# Shaping a minibinder against pyridoxine 5'-phosphate synthase

We began with a 64-residue minibinder, a small sheet and a helix, set against pyridoxine 5'-phosphate synthase from Bacteroidota, possibly just one domain of it. Every structure and every verdict on binding here was computed, not measured.

The target: MVKHAADTGCDRIELYTESYARNFHINKEMAIEDYVKAAEEANKLGLEINAGHDLNLDNLNYFQKNIINLKEVSIGHALICDALYYGLENTIQAYLRQLRNY

The starting binder: MIRRYRRYLRLRDARVEADLFYDDETGELVSMSLRVSDPDGWYISSEIDDPELVRRLGVHFRVN

The predicted pose of the binder on its target:
Amino acid sequence: MVKHAADTGCDRIELYTESYARNFHINKEMAIEDYVKAAEEANKLGLEINAGHDLNLDNLNYFQKNIINLKEVSIGHALICDALYYGLENTIQAYLRQLRNY
Amino acid sequence: MIRRYRRYLRLRDARVEADLFYDDETGELVSMSLRVSDPDGWYISSEIDDPELVRRLGVHFRVN
């Protein structure tokens, strides 16, 4: 899921969020538990956090509320599908709203 | 040969940098990437390589 990068001079880690996304609608507290721990570890090492894979408008807000120092998200298929349906501008603003809403 | 074109959009307070990748032989858009930033420092990236989705979304980024 995640490994340290501070010893190598990197300033960010990547969280691969497929497991979170898969389990979000089953038990979101359990789905995010290991990600919260990884983010706390990264924060102690002074690392910022990128996250991606299967994040979408349903699960992103809860993720960002619980993950400290989240800086960037990679949104794949869901963003594109949303943009074809809602339009690009509305979609981007919807995703930013999820990230901005603490 | 794949040729890259870069376009910039402002969508309200968000800035979008789009890379458009065309097959130079066929003239077709084969992939694109979007990089979104905002004044609060958030960053969203998206890679698009599904041919149907790329074609449908790409009409918003015509290259002159």

The binder's fourth strand paired with the target's backbone at K71, V73 and I75. Its helix covered target I80, L84 and L88, while its loops formed salt bridges with target E89 and R100. Each candidate was made from the best design so far, the baseline, and compared with it.

## The pairing strand and its surroundings

The first candidate carried G41->Y and S45->Y, both in the fourth strand, and predicted affinity fell sharply. Position 41 remained marginal to the interface. Y45 kept the backbone pairing but lost serine's hydrogen bond to target E72, and binder residues 11 to 13 lost contacts too. The added bulk may have shifted the binder, though neither tyrosine could be singled out.

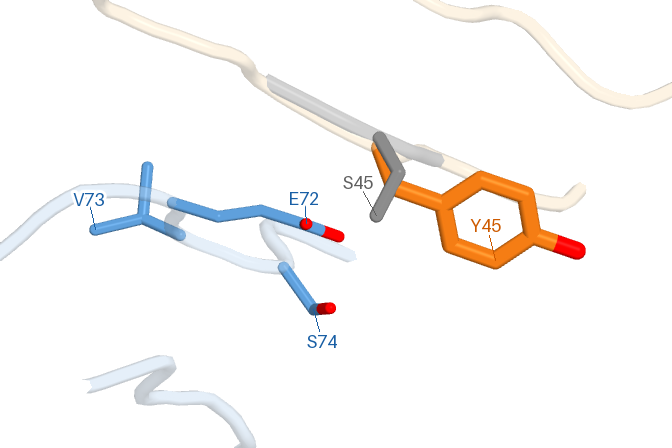
S45->Y beside target E72, V73 and S74, with the old side chain gray, the new one orange and target residues blue. Here and below, any dashes link polar atoms that lie close in one sampled model; the description keeps to bonds found in a majority of the models.

Next came S46->V, one step along the strand, which was expected to make a much weaker binder. The serine had hydrogen-bonded to the backbone of target I75; with valine, the binder could not be placed reliably. Valine is branched and has no hydroxyl, so either shape or chemistry might have mattered.

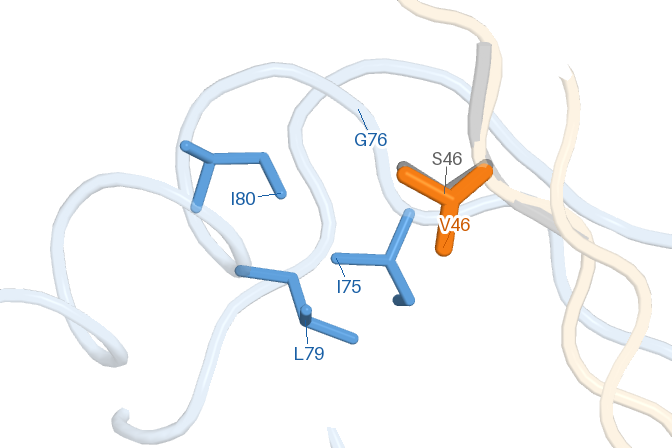
S46->V near target I75, G76, L79 and I80.

Combining A14->W in the second strand with S46->F also lowered predicted affinity greatly. A14 had only grazed target I92, Q93 and L96, and phenylalanine could not supply the serine's hydrogen bond. No dependable arrangement of the complex emerged to show where either ring went.

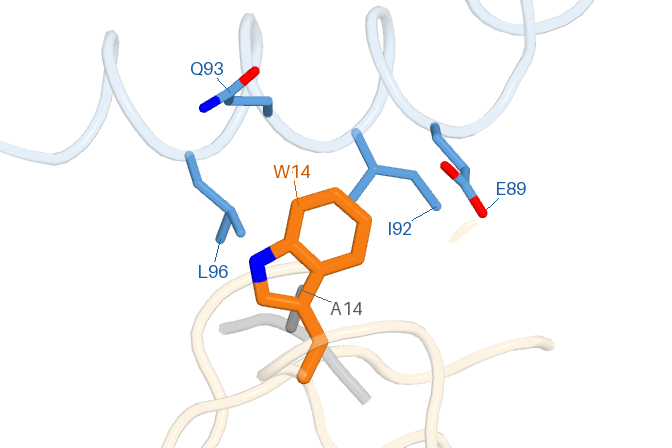
A14->W with target E89, I92, Q93 and L96.

With E47->D in the fourth strand, predicted affinity was essentially unchanged, and the baseline stayed. Glutamate had no consistent partner, and the shorter aspartate merely brushed target I75, so little seemed to be at stake.

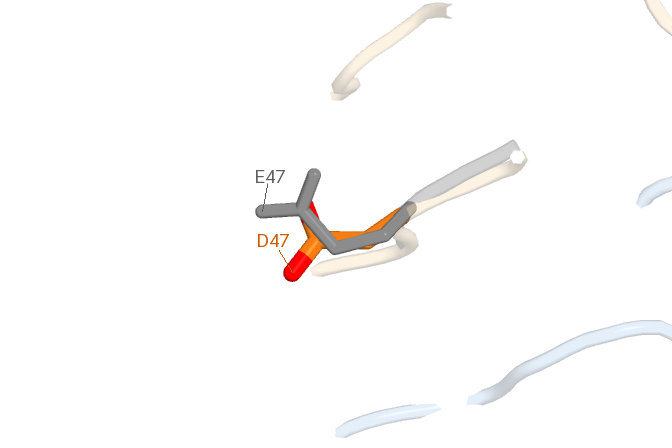
E47->D, with no target residue close enough to be drawn.

S46->A was predicted to impair binding. Alanine sat loosely by target I75, G76 and L79, without the hydrogen bond to the I75 backbone. Excess bulk could hardly be blamed here, which suggested that the hydroxyl itself was useful.

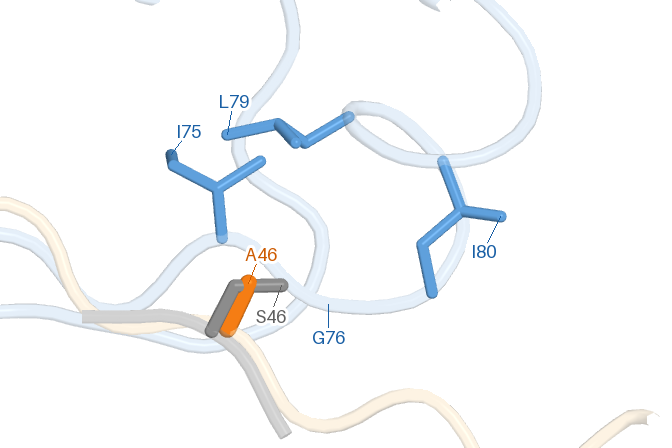
S46->A alongside target I75, G76, L79 and I80.

## The charged loops and the strand's ends

The candidate with R12->G in a loop and Y43->Q in the fourth strand had lower predicted affinity. Glycine gave up arginine's salt bridge to target E89 and its packing against E89 and Q93. Glutamine preserved tyrosine's backbone pairing and contact with target E72. Binder L11, D13 and D38 also lost contacts, but the cost could not be assigned to either mutation.

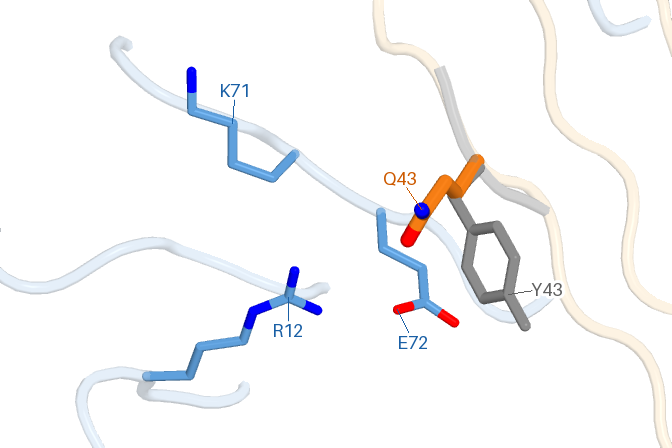
Y43->Q near target K71 and E72.

D40->E in a loop, together with I48->S in the fourth strand, raised predicted affinity. Glutamate, longer by one carbon, kept the salt bridge to target R100 and also lay against that residue. Serine surrendered isoleucine's packing on target I80.

Along the strand, binder S46 moved its hydrogen bond from the backbone of target I75 to G76 and met L79, while binder E47 bonded to target H53. Binder I44 and S45 lost contacts with target I75 and E72, respectively. The strand seemed to have settled differently, and both mutations entered the baseline.

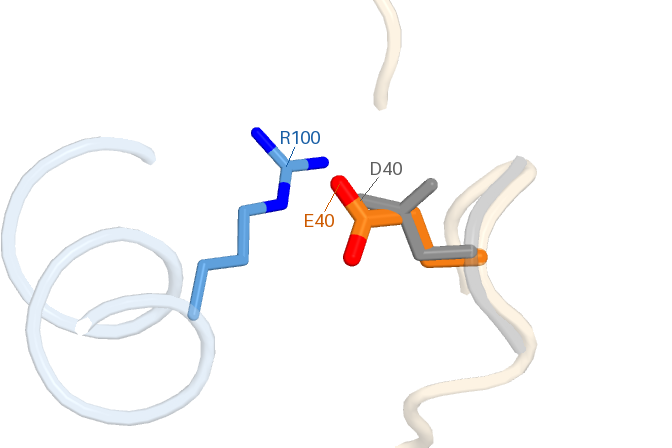
D40->E beside target R100.

On that baseline, M32->Q in the third strand plus E40->H gave what was expected to be a weaker binder. Glutamine lost most of methionine's contact with target I80. Histidine still rested on target R100, but without a salt bridge, and binder E47 lost its hydrogen bonds to the target. Removing either the nonpolar contact or the negative charge could have contributed.

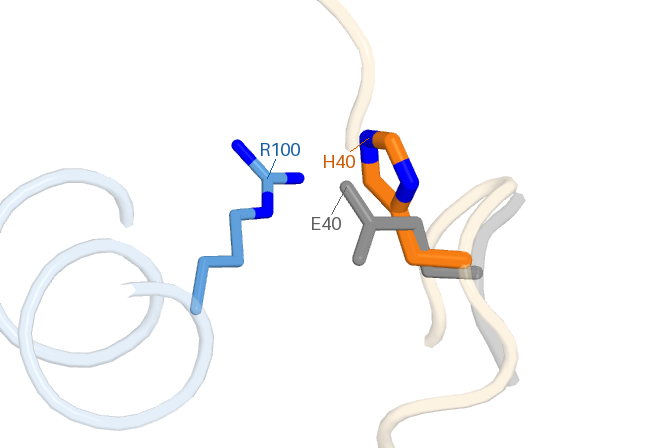
E40->H next to target R100.

Y43->K was predicted to improve binding and was carried forward. In the baseline, tyrosine had paired with target V73 and touched E72. Lysine did both and restored the backbone bond to target K71, while binder W42 reached target Q64 and binder E47 let go of target H53. A positive charge may suit the neighborhood of the acidic E72, although no salt bridge appeared.

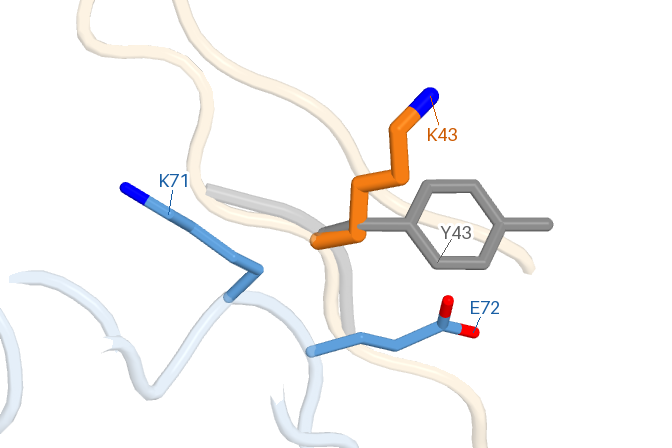
Y43->K with target K71 and E72.

R12->G, now alone, left predicted affinity about level and was not adopted. Arginine's packing and its salt bridge to target E89 disappeared, while glycine's backbone formed a hydrogen bond to E89. That conspicuous salt bridge was apparently dispensable here. This cast some suspicion on Y43->Q in the earlier pair, though the baseline had since changed.

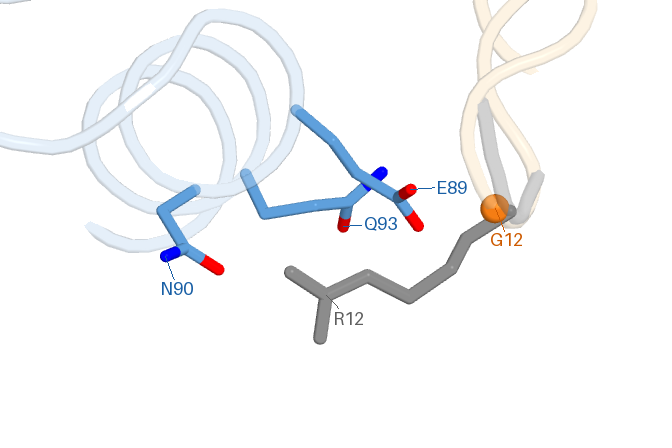
R12->G near target E89, N90 and Q93.

## Around the target's nonpolar helical surface

Predicted affinity dropped steeply with A14->V and S46->V. Position 14 stayed in only faint contact with the target. V46 lay against target L79 and I80 but could not keep the hydrogen bond to the G76 backbone, and binder L11 and R12 lost contacts. Nonpolar packing seemed a poor trade for the hydroxyl, although A14->V may have shared the blame.

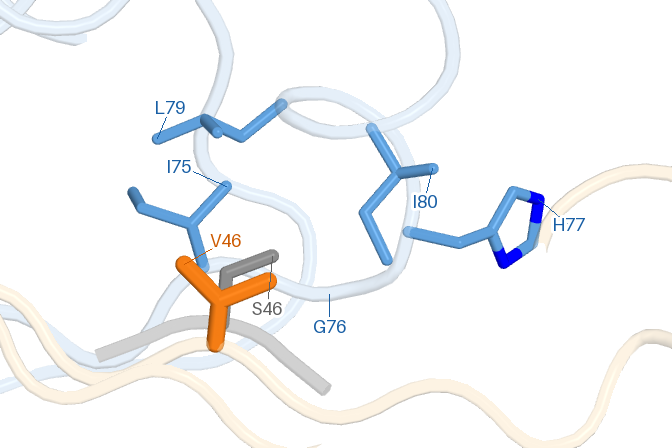
S46->V among target I75, G76, H77, L79 and I80.

In the binder's helix, L57->I and H60->N together produced higher predicted affinity. Isoleucine covered the same target residues as leucine: I80, A83 and L84. Asparagine reached target L88, whereas histidine had had no regular partner. Binder L34, S46 and S48 also gained packing against target I80, suggesting a snugger fit around that side chain. Both mutations joined the baseline, with their separate contributions unknown.

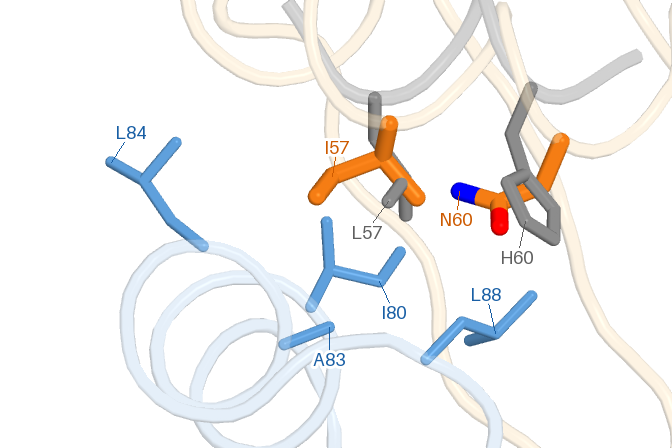
L57->I and H60->N facing target I80, A83, L84 and L88.

When S46->V was tried alone on this baseline, predicted affinity fell. Serine already touched target L79 and I80, so valine offered no new partner there while forfeiting the bond to G76. Binder M32 and L34 also lost their packing on target I80. Like the earlier substitutions at 46, this pointed to a preference for a small side chain able to hydrogen-bond to the target's backbone.

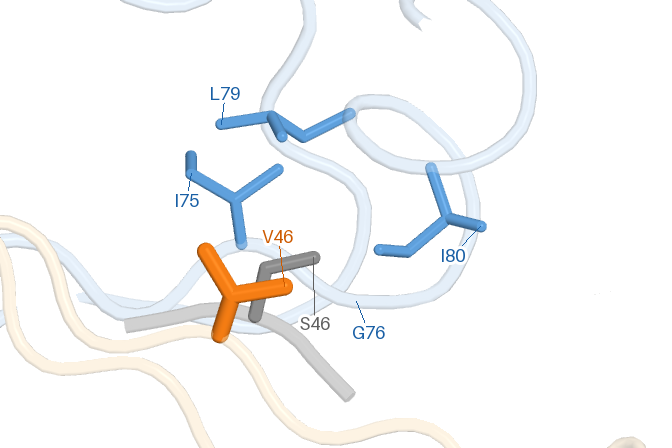
S46->V against target I75, G76, L79 and I80.

## The middle of the strand and the neighboring helix

The pair S45->F and E47->D was predicted to impair binding. Phenylalanine maintained the pairing with target V73 and I75 but replaced a hydrogen bond to S74 with simple packing. Aspartate lost the backbone bond that E47 had made with target G76. Either loss might have loosened the strand.

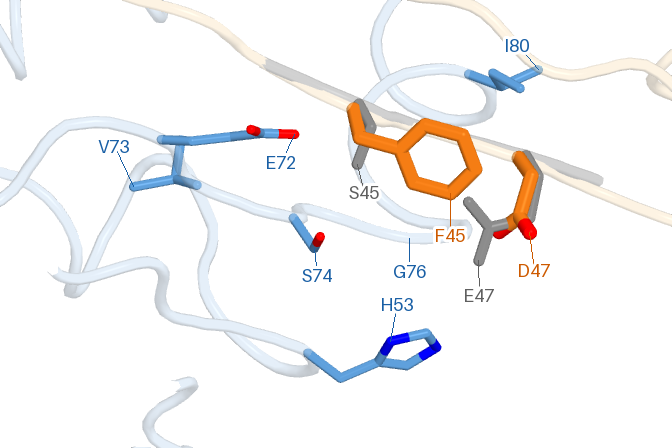
S45->F and E47->D with target H53, E72, V73, S74, G76 and I80.

A candidate bearing V16->F in the second strand and L53->I in the helix was expected to be a far weaker binder. Valine had hardly reached target I92, and phenylalanine now met L88. Isoleucine kept target I80 and C81 but exchanged L84 for H77. Meanwhile, binder E47 lost its backbone bond to target G76. The altered shapes may have disturbed the strand, but the contacts did not explain so large a drop.

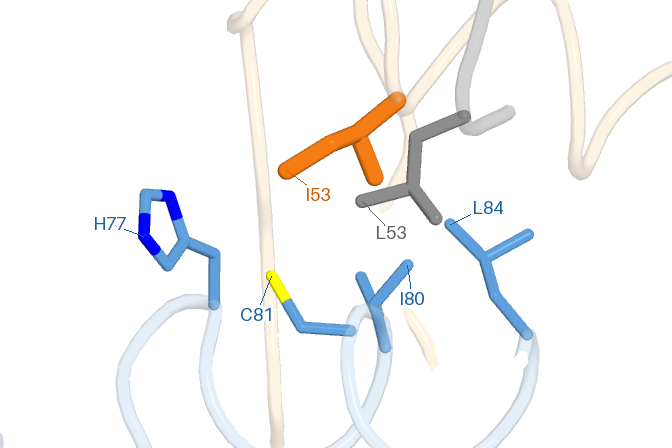
L53->I near target H77, I80, C81 and L84.

S45->T made no appreciable difference to predicted affinity, so serine stayed. Threonine reproduced both the backbone pairing with target V73 and I75 and the hydrogen bond to S74. The position evidently had room for an extra methyl group beside the hydroxyl.

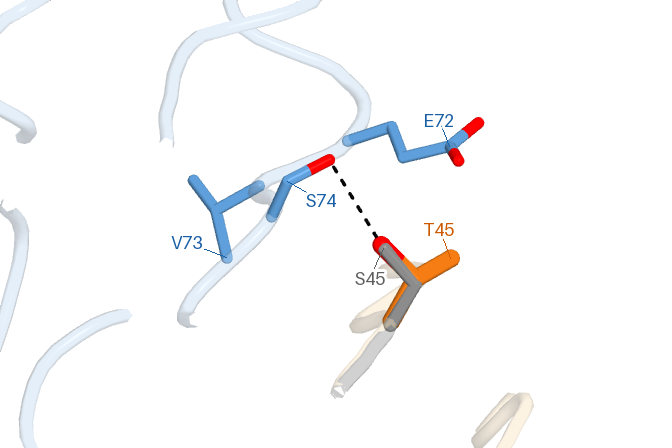
S45->T beside target E72, V73 and S74.

With E47->D alone, predicted affinity held steady, and the baseline was retained. Aspartate kept the bond to target G76, which ran between backbones and so needed no particular side-chain length. The earlier decline with S45->F therefore probably came from the phenylalanine, alone or in combination with aspartate.

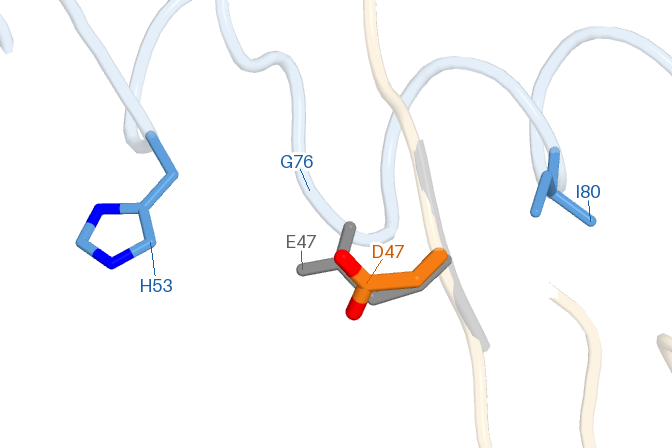
E47->D near target H53, G76 and I80.

## The surface around target L99

L9->W in the first strand and W42->E in the fourth sent predicted affinity far lower. The new W9 leaned on target L88, which leucine had only skimmed. W42, however, had spanned target Q64, L70, K71, L99 and Y102 and hydrogen-bonded to Y102; glutamate retained only L99. Contacts also shifted around binder L11 and R12. Losing the broad ring was a plausible cause, though it was never tested separately.

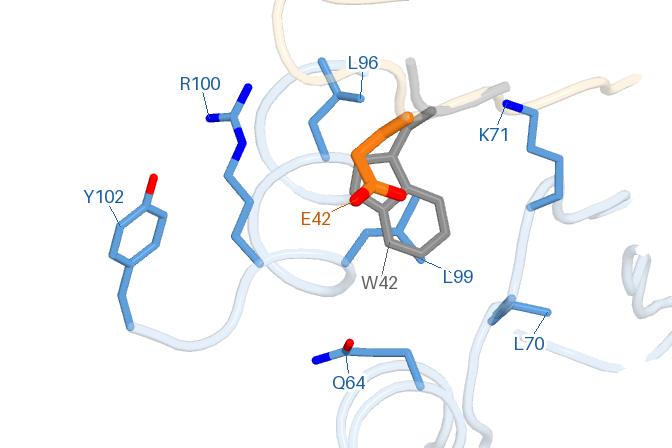
W42->E amid target Q64, L70, K71, L96, L99, R100 and Y102.

I44->N in the fourth strand, with R56->L in the helix, was predicted to impair binding severely. Isoleucine had nestled among target V73, Y95, L96 and L99, whereas asparagine held only V73. Leucine at 56 touched target L84, as arginine had. A polar amide in a nonpolar hollow seemed the likelier problem, but the two mutations were not separated.

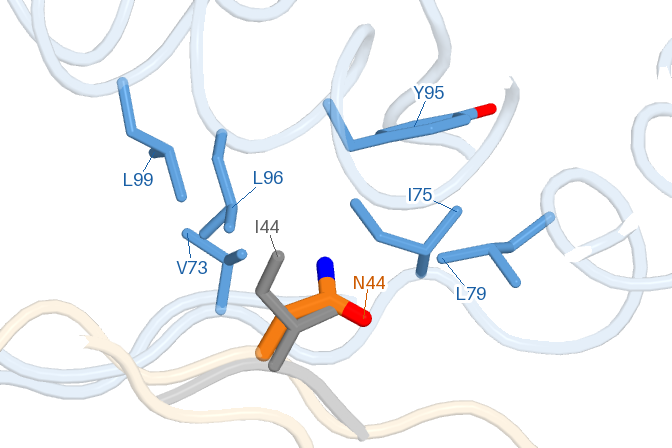
I44->N among target V73, I75, L79, Y95, L96 and L99.

## The interface as a whole

The best design carried D40->E, Y43->K, I48->S, L57->I and H60->N. Its interface was modelled with confidence, and it was expected to be a much stronger binder than the starting design.

Its sequence: MIRRYRRYLRLRDARVEADLFYDDETGELVSMSLRVSDPEGWKISSESDDPELVRRIGVNFRVN

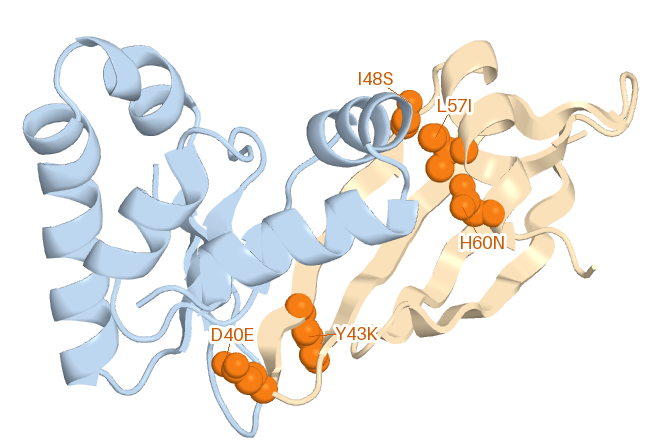
The whole final complex, with the target pale blue, the binder pale orange and side chains that differ from the start as orange spheres.

So what did this target want? The predictions favored a strand, binder residues 43 to 47, paired with the target's backbone from K71 to G76. On that strand they favored a broad aromatic at 42, lysine over tyrosine at 43, a nonpolar side chain at 44 and serine or threonine at 45. The clearest preference was for serine at 46, while either acid served at 47.

Around the strand, the favored design placed glutamate at 40 against target R100, a small serine at 48 by target H77 and I80, and nonpolar residues at 32, 34, 53 and 57 around I80. Binder N60 and F61 covered target L88.

The predictions argued against replacing the serine at 46. More tentatively, because these mutations came in pairs, they also argued against aromatic rings at 45, losing the acid at 40, and trading the packing side chains at 32, 42 or 44 for polar ones.